Designing a minibinder for a bacterial HIRAN domain-containing protein

An exposed strand edge poses a double chemical problem. Its backbone needs hydrogen-bond partners to replace water, while the surrounding side chains, here a mix of aromatic, aliphatic and charged groups, need a surface that fits them. Our target, a bacterial HIRAN domain-containing protein, presents such a site to a 76-residue binder.

Target sequence: MKALYIAWQDPETRLWHTVGELTRENGLYRFAYTQGALSPRFKYLGRMLDLHKNYYSHELFPLFANRVLNSSRPEYPDYVRWLAMNPATKSDPMQLLARSGGIRATDELCVYSHPEINDQGEMELFFLSHGLRHLEPASLHRIERLQSGDRIVLRREDNNEHDCFALVLETGEAVKVGYCPRYLNRDLRRVMEKTAVQLTVERLNHDAPVQFRLLCKAIFKLPQGFQLFADDEYQPLDKEAVAA

Starting binder: SVNMKFVEFLRQLFKHKGGLLERLYQKARRNQNGKTLEDALVDNIVKNLQGEIVGEKPDEIRAAAREVAKEQIASQ

Folding the sequences together gives this model.
């Protein structure tokens, strides 16, 4: 079972705030706002007007469902494949969101999940390289020659004019191949302070739009006692009380 | 006709909420307000869930609450 977070970008500060958590168990969907929803300019999402209430549904909330390509679309098998999922089986929309970021041009929202644990007990996190549209021709040519399993280096770009937490993606030859998504920057930086992060090309999608072109996989071992997504902003505003 | 998907959804929701359904049952026992026990329990369930269920029609929620109420009463 997975949990998804939804983050909102403050239009004034350009900082991302985690504002909500979606969980699913046995077909029961639950949504709760998190403490990041108390950010000054944040209001609410969809028709969930009370920040202190838990919301329940037997179907994926429209807020999340509308960020996944409809399975009736002819391009849906390609979309699933670009995210390194099997188009021959029914895809889990929460996993599609976790890998794609759920980004839409119409709002300042994104979606991401807690990393999964692989067979070796390591944390696995998938993300798409961002910013490809602005890369130099040499970088674009280098991307075309990437193969699954190729190593990618995460490098701190603290002087980035758009995001002081930016993490640039580079080949072993220091050729820029994009950026870590902004909504992951702070959490990945915290992991990098504690342990090595191995980043590899999961899939290069030559046929995809640039936002789906380069899928990366990060692998790391979470240090003893360290928890991802444990900042105050991730904490539910209405801690669910178990009724006794 | 009752949508069994909604009934199973409410069963899972009350399992998630722990002993809430039993407490709503005991409240209905104490104050039926001129109703049958079943109707009083249905009203308590629906009122408790007001505003928490997203994307569901009120009539379908009430019908499913009645099935859950019957199950709770029968289990006593």
């Amino acid at each position: 079972m997975k949990a998804l977070y939804i983050a909102w970008q403050d239009p004034e500060t350009r900082l991302w705030h985690t504002v909500g958590e979606l969980t699913r168990e046995n077909g029961l969907y639950r949504f709760a706002y998190t403490q990041g929803a108390l950010s000054p300019r944040f209001k609410y999402l969809g028709r969930m007007l009370d920040l202190h209430k838990n919301y329940y549904s037997h179907e994926l909330f429209p807020l999340f469902a509308n960020r996944v390509l409809n399975s009736s679309r002819p391009e849906y098998p390609d979309y699933v494949r670009w995210l390194a999922m099997n188009p021959a089986t029914k895809s889990d929309p929460m996993q599609l969101l976790a890998r794609s970021g759920g980004i839409r041009a119409t709002d300042e929202l994104c979606v991401y999940s807690h990393p999964e644990i692989n067979d070796q007990g390591e944390m696995e996190l998938f993300f798409l390289s961002h910013g490809l549209r602005h890369l130099e021709p040499a970088s674009l040519h280098r991307i075309e020659r990437l193969q699954s399993g190729d190593r990618i280096v995460l490098r701190r770009e603290d002087n980035n004019e758009h995001d002081c937490f930016a993490l640039v993606l580079e080949t072993g030859e220091a050729v820029k191949v994009g950026y870590c998504p902004r909504y992951l920057n702070r959490d990945l930086r915290r992991v990098m302070e504690k342990t090595a992060v191995q980043l590899t090309v999961e899939r290069l999608n030559h046929d995809a739009p640039v936002q789906f072109r380069l899928l990366c996989k990060a692998i790391f071992k979470l240090p003893q006692g360290f928890q991802l997504f444990a900042d105050d902003e991730y904490q539910p505003l209405d801690k669910e009380a178990v009724a006794a | 006709s009752v949508n069994m998907k909604f009934v199973e959804f409410l069963r899972q929701l009350f399992k998630h909420k722990g002993g809430l359904l039993e407490r709503l049952y005991q409240k209905a026992r104490r104050n039926q307000n001129g109703k049958t026990l079943e109707d009083a329990l249905v009203d308590n369930i629906v009122k408790n869930l007001q505003g928490e269920i997203v994307g569901e029609k009120p009539d379908e929620i009430r019908a499913a609450a009645r099935e859950v109420a019957k199950e709770q009463i029968a289990s006593q």

All structures and changes in binding here come from computation, not measurement.

At the start, the binder's first helix lays F6, F9, L13, H16 and K17 across a patch formed by target L28, Y56, S57 and H58. In a binder loop, E52 and V54 make backbone-to-backbone hydrogen bonds with target Y56. Swaps always refer to the binder, and each variant is built from and compared with the best design so far.

K17Q with G51Y is a large predicted loss for binding. Binder K17 lies against target Y56, while G51, in the loop, grazes target K53 and Y55. The variant has no reliable pose, so contacts cannot tell us whether the missing lysine or the bulky new ring is responsible.

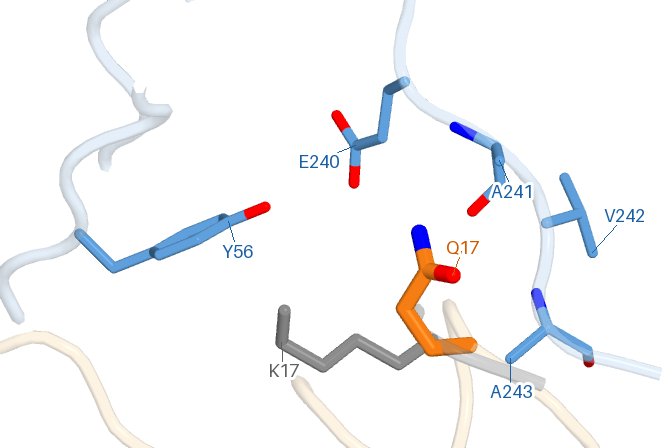
K17Q is overlaid on the earlier pose, with the old side chain gray, the new one orange, and target Y56 and E240 to A243 blue. Each close-up shows one of several predicted models, with close polar atoms joined by dashes; a bond that most other predictions lack is treated as absent in the text.

Judged against the best design so far, the G51P and E52V variant has a much firmer predicted hold. Valine keeps the backbone bond to target Y56 and the packing against K53 and Y56, and adds contact with target Y55. Proline touches the target as lightly as glycine does. Plausibly, valine suits the tyrosine surface while proline stiffens the loop, though we cannot separate their effects. Both swaps carry forward.

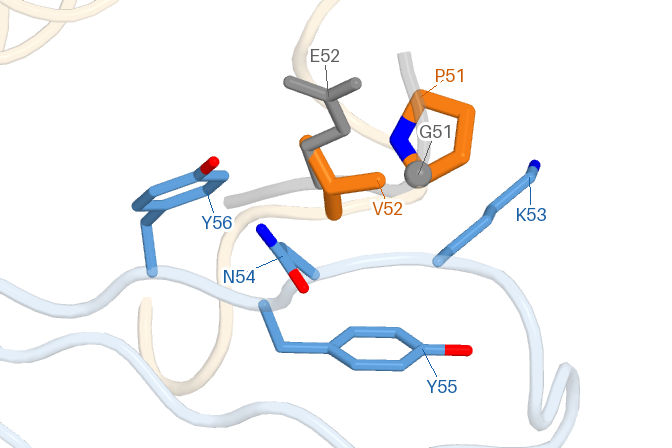
G51P and E52V are shown beside target K53, N54, Y55 and Y56.

With F9A and V54M, the binder is expected to bind far less tightly. Binder F9 spans target L28, Y56, S57 and H58, and binder V54 nestles against target M48, Y55 and F61. Alanine removes a broad aromatic surface and methionine may be too long, but without a dependable pose either could be at fault.

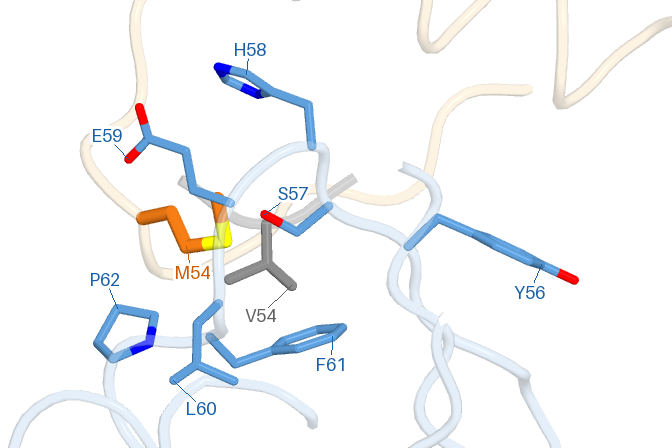
V54M is overlaid on the earlier pose near target Y56 to P62.

The binder is changed by F6M and F9E, and severe impairment is predicted. Both original rings rest against target H58, and the variant cannot be placed with confidence. A charge beside target L28 and Y56 is probably costly, although losing binder F6 may also matter.

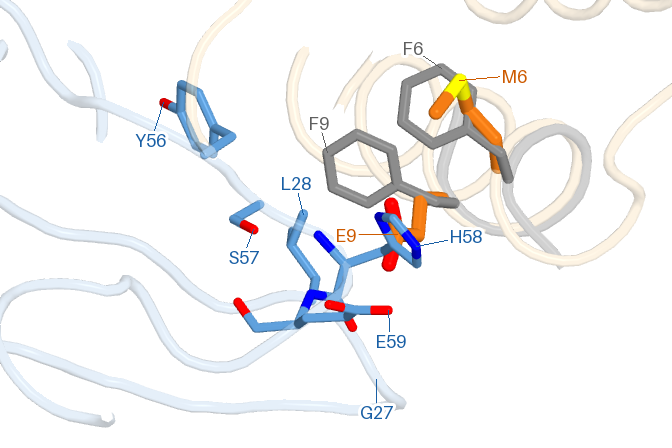
F6M and F9E are overlaid on the earlier pose near target L28, Y56, S57 and H58.

Let's talk about H16Q with P51Q. The pair badly hurts predicted binding. Binder H16 contacts target L28 and Y56, whereas P51 only brushes the target. No convincing complex emerges, perhaps because one swap removes a packing ring and the other frees the loop.

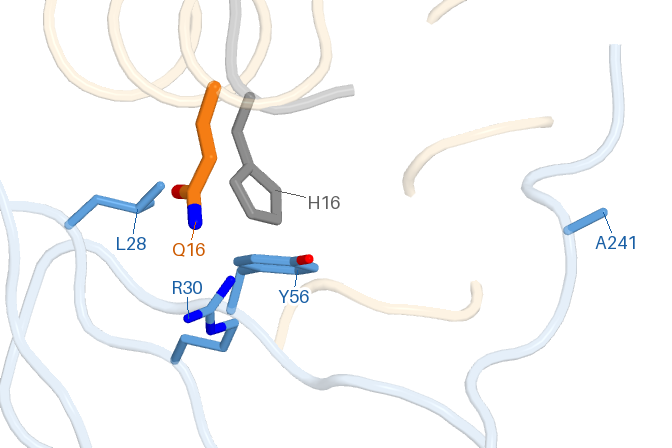
H16Q is shown with target L28, R30, Y56 and A241.

Q12H with V54Y is a heavy loss for modelled binding. Binder Q12, on the first helix, scarcely reaches target N26 and L28, while V54 both packs and hydrogen-bonds through its backbone to target Y56 and S57. An oversized tyrosine is the likelier culprit, but the new pose is too uncertain to confirm it.

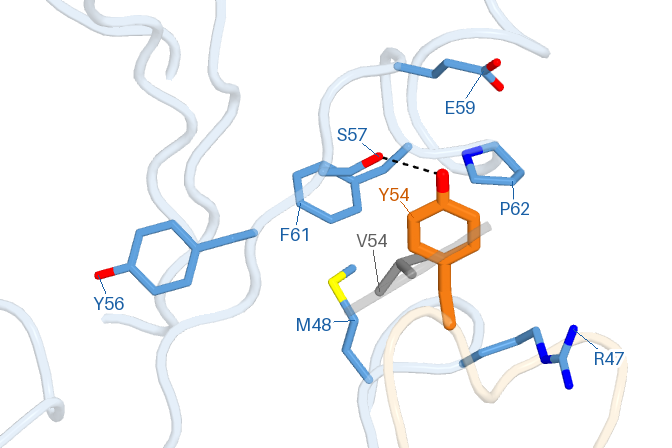
V54Y is shown among target M48, Y56, S57, F61 and P62.

Against the best design so far, the K17Q and P51K variant's computed hold is far looser. Before the swaps, binder K17 leans on target Y56 and forms a salt bridge with target E240. Afterwards there is no trustworthy pose. Losing those contacts may matter, as may replacing proline with a flexible, positive residue near target K53.

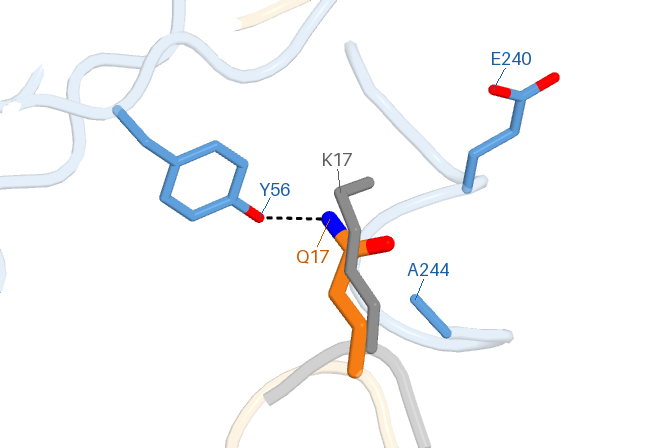
K17Q is shown with target Y56, E240 and A244.

With Q12S and V54S, we expect much weaker binding. Binder Q12 is peripheral, but a small, polar serine at 54 seems a poor partner for target M48, Y55 and F61. This remains an inference, since the variant's placement is unresolved.

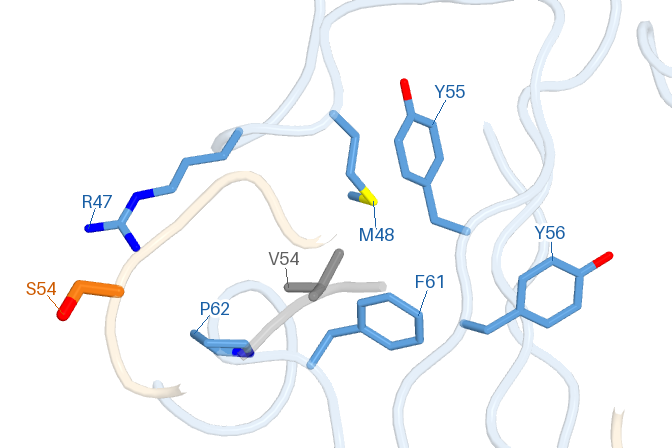
V54S is overlaid on the earlier pose near target M48, Y55, Y56 and F61.

The binder is changed by Q12N and V52Q, and predicted binding suffers. Binder N12 gains a hydrogen bond to the backbone of target N26, and Q52 gains one to that of target N54. Q52 stays paired with target Y56 but loses valine's packing against target K53 and Y55. New hydrogen bonds must compete with water, and here they apparently fail to repay the lost packing.

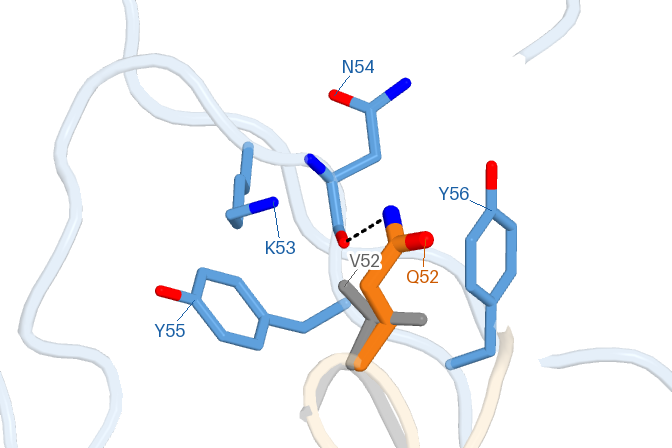
V52Q is shown beside target K53, N54, Y55 and Y56.

Consider I53V with V54A, which greatly hurts computed binding. Binder I53 only skims target Y56, whereas V54 sits against target M48, Y55 and F61. Both swaps trim nonpolar surface, and no reliable pose remains. Alanine may simply be too short for valine's job.

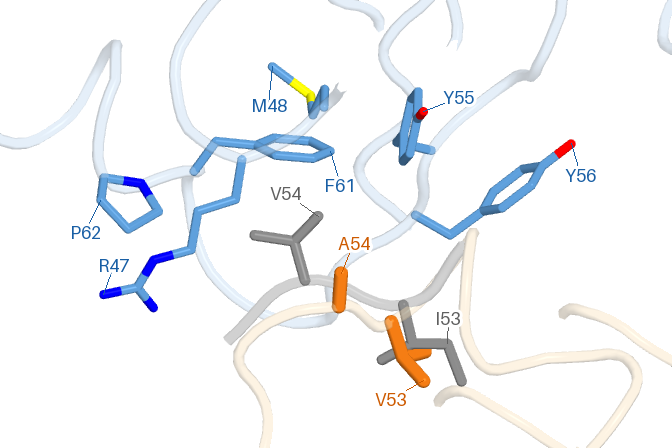
I53V and V54A are overlaid on the earlier pose near target M48, Y55, Y56 and F61.

F9Y with V52I is a large predicted loss. Binder F9 and V52 both press on target Y56, and the swaps add only a hydroxyl and one carbon. Perhaps the hydroxyl fits poorly among target L28, Y56 and H58, but with no credible pose the contacts leave this unexplained.

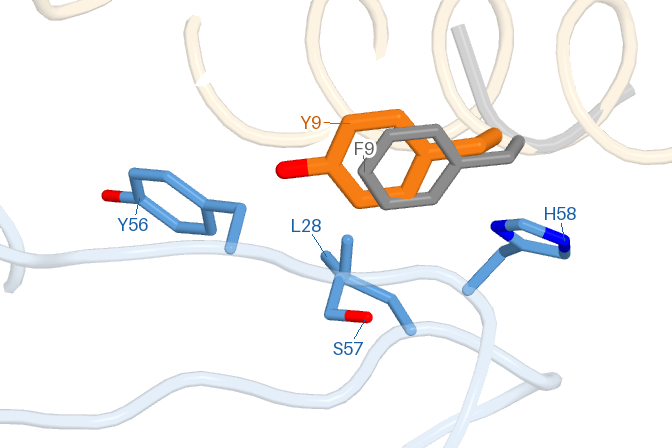
F9Y is overlaid on the earlier pose near target L28, Y56, S57 and H58.

Compared with the best design so far, the K17L and E56M variant has a far firmer predicted hold. Binder L17 gives up the salt bridge and only grazes target Y56, E240 and V242. Binder M56 loses glutamate's hydrogen bond and packing with target H58, retaining a light touch. Elsewhere, binder L24 on the second helix now settles against target A244. These contacts do not fully explain the gain, though having fewer charges to strip of water may help. Both swaps carry forward, joining P51 and V52.

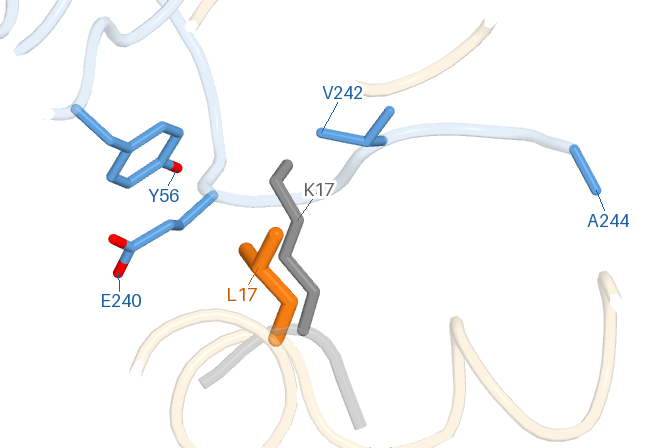
K17L is shown with target Y56, E240, V242 and A244.

With R29K and Q32L, the binder is expected to bind about as tightly. These positions, on the second helix and the following loop, make no lasting target contact before or after. Neither swap is kept.

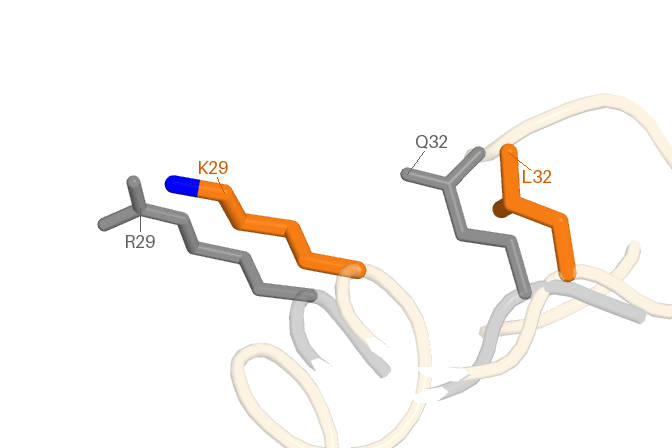
R29K and Q32L are shown, with no target residue near enough to draw.

The binder is changed by K27M and V54I, with essentially no net effect on predicted binding. Either side chain at 27 just brushes target A244. Isoleucine preserves valine's backbone bonds and its contacts with target Y55 and F61, and reaches target M48, which valine no longer packs against in this design. Their shared branched, nonpolar shape probably explains the tolerance. The best design so far stands.

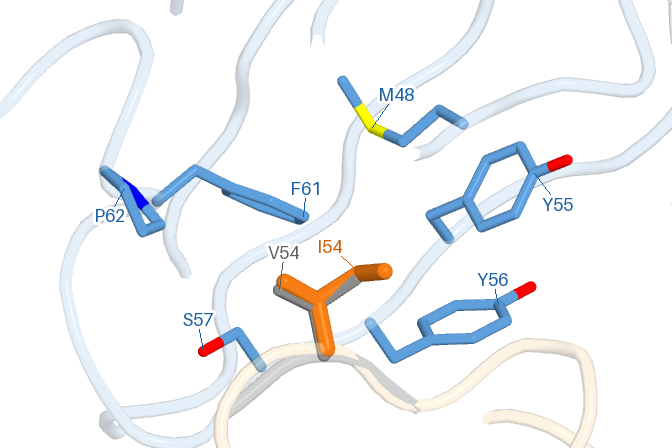
V54I is shown among target M48, Y55, Y56, S57 and F61.

Let's turn to R23K with M56V, which leaves modelled binding about the same. Binder position 23 loses its faint contact with target V242 and A244, and position 56 still skims target H58. Binder V52 regains packing against target Y55 without a net benefit, and neither swap is kept.

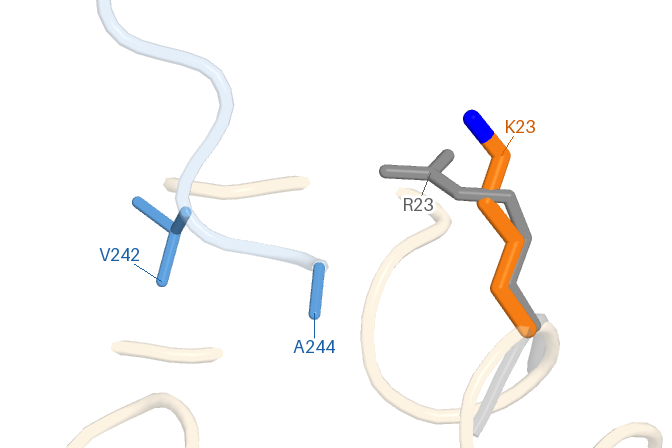
R23K is shown with target V242 and A244.

H16D with M56S is a predicted loss for binding. In the best design so far, binder H16 lies against target L28 and E240 and hydrogen-bonds to E240. Aspartate holds none of these contacts, plausibly because it is shorter and repelled by the glutamate. Serine, like methionine, hardly touches target H58, so suspicion falls on H16D. Extra packing by binder Q12 and V54 does not compensate.

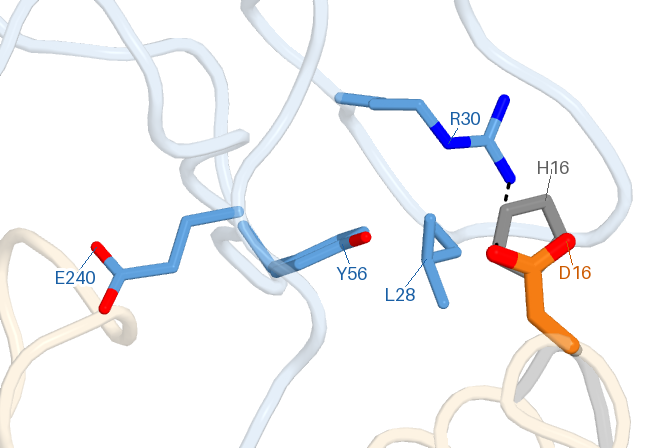
H16D is shown with target L28, R30, Y56 and E240.

Against the best design so far, the R23Q and V52L variant's predicted hold is neither clearly firmer nor looser. Leucine keeps valine's contacts with target K53 and Y56, including the backbone bond. Binder Q23 gains packing against target A243 while binder L24 loses it against A244, possibly an even trade. Neither swap is kept.

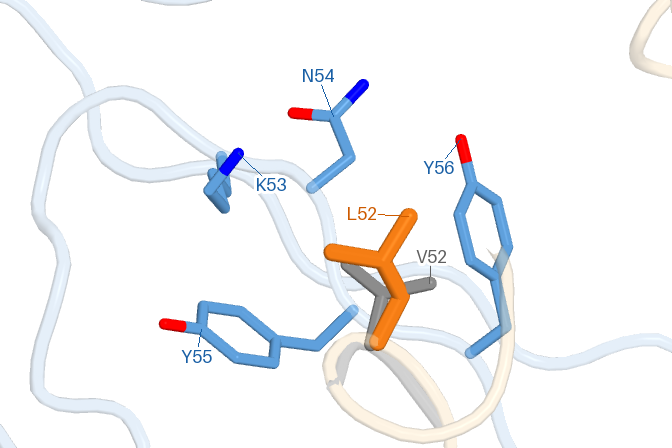
V52L is shown beside target K53, N54, Y55 and Y56.

The best design overall carries K17L, G51P, E52V and E56M. Its interface is confidently modelled, and it is predicted to bind far better than the start.

Final binder: SVNMKFVEFLRQLFKHLGGLLERLYQKARRNQNGKTLEDALVDNIVKNLQPVIVGMKPDEIRAAAREVAKEQIASQ

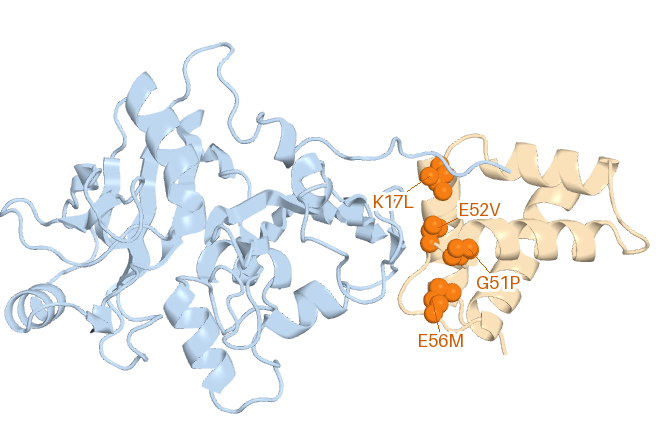
The final complex shows the target in pale blue and the binder in pale orange, with side chains that differ from the start as orange spheres.

What does this target want? The predictions favor a binder loop whose backbone pairs with target Y56, with valine or leucine at 52 and valine or isoleucine at 54, preceded by proline at 51. On the first helix they favor phenylalanines at 6 and 9 and leucine at 13 to cover target L28, Y56 and H58, plus histidine at 16 to reach target E240. Nonpolar residues suit binder positions 17 and 56, while 23, 27, 29 and 32 appear more forgiving.

Because the swaps come in pairs, advice on any single position is an inference. Still, the predictions argue against replacing binder F9 or P51, against glutamine or aspartate at 16, against polar side chains at 52, and against small, polar, long or aromatic ones at 54.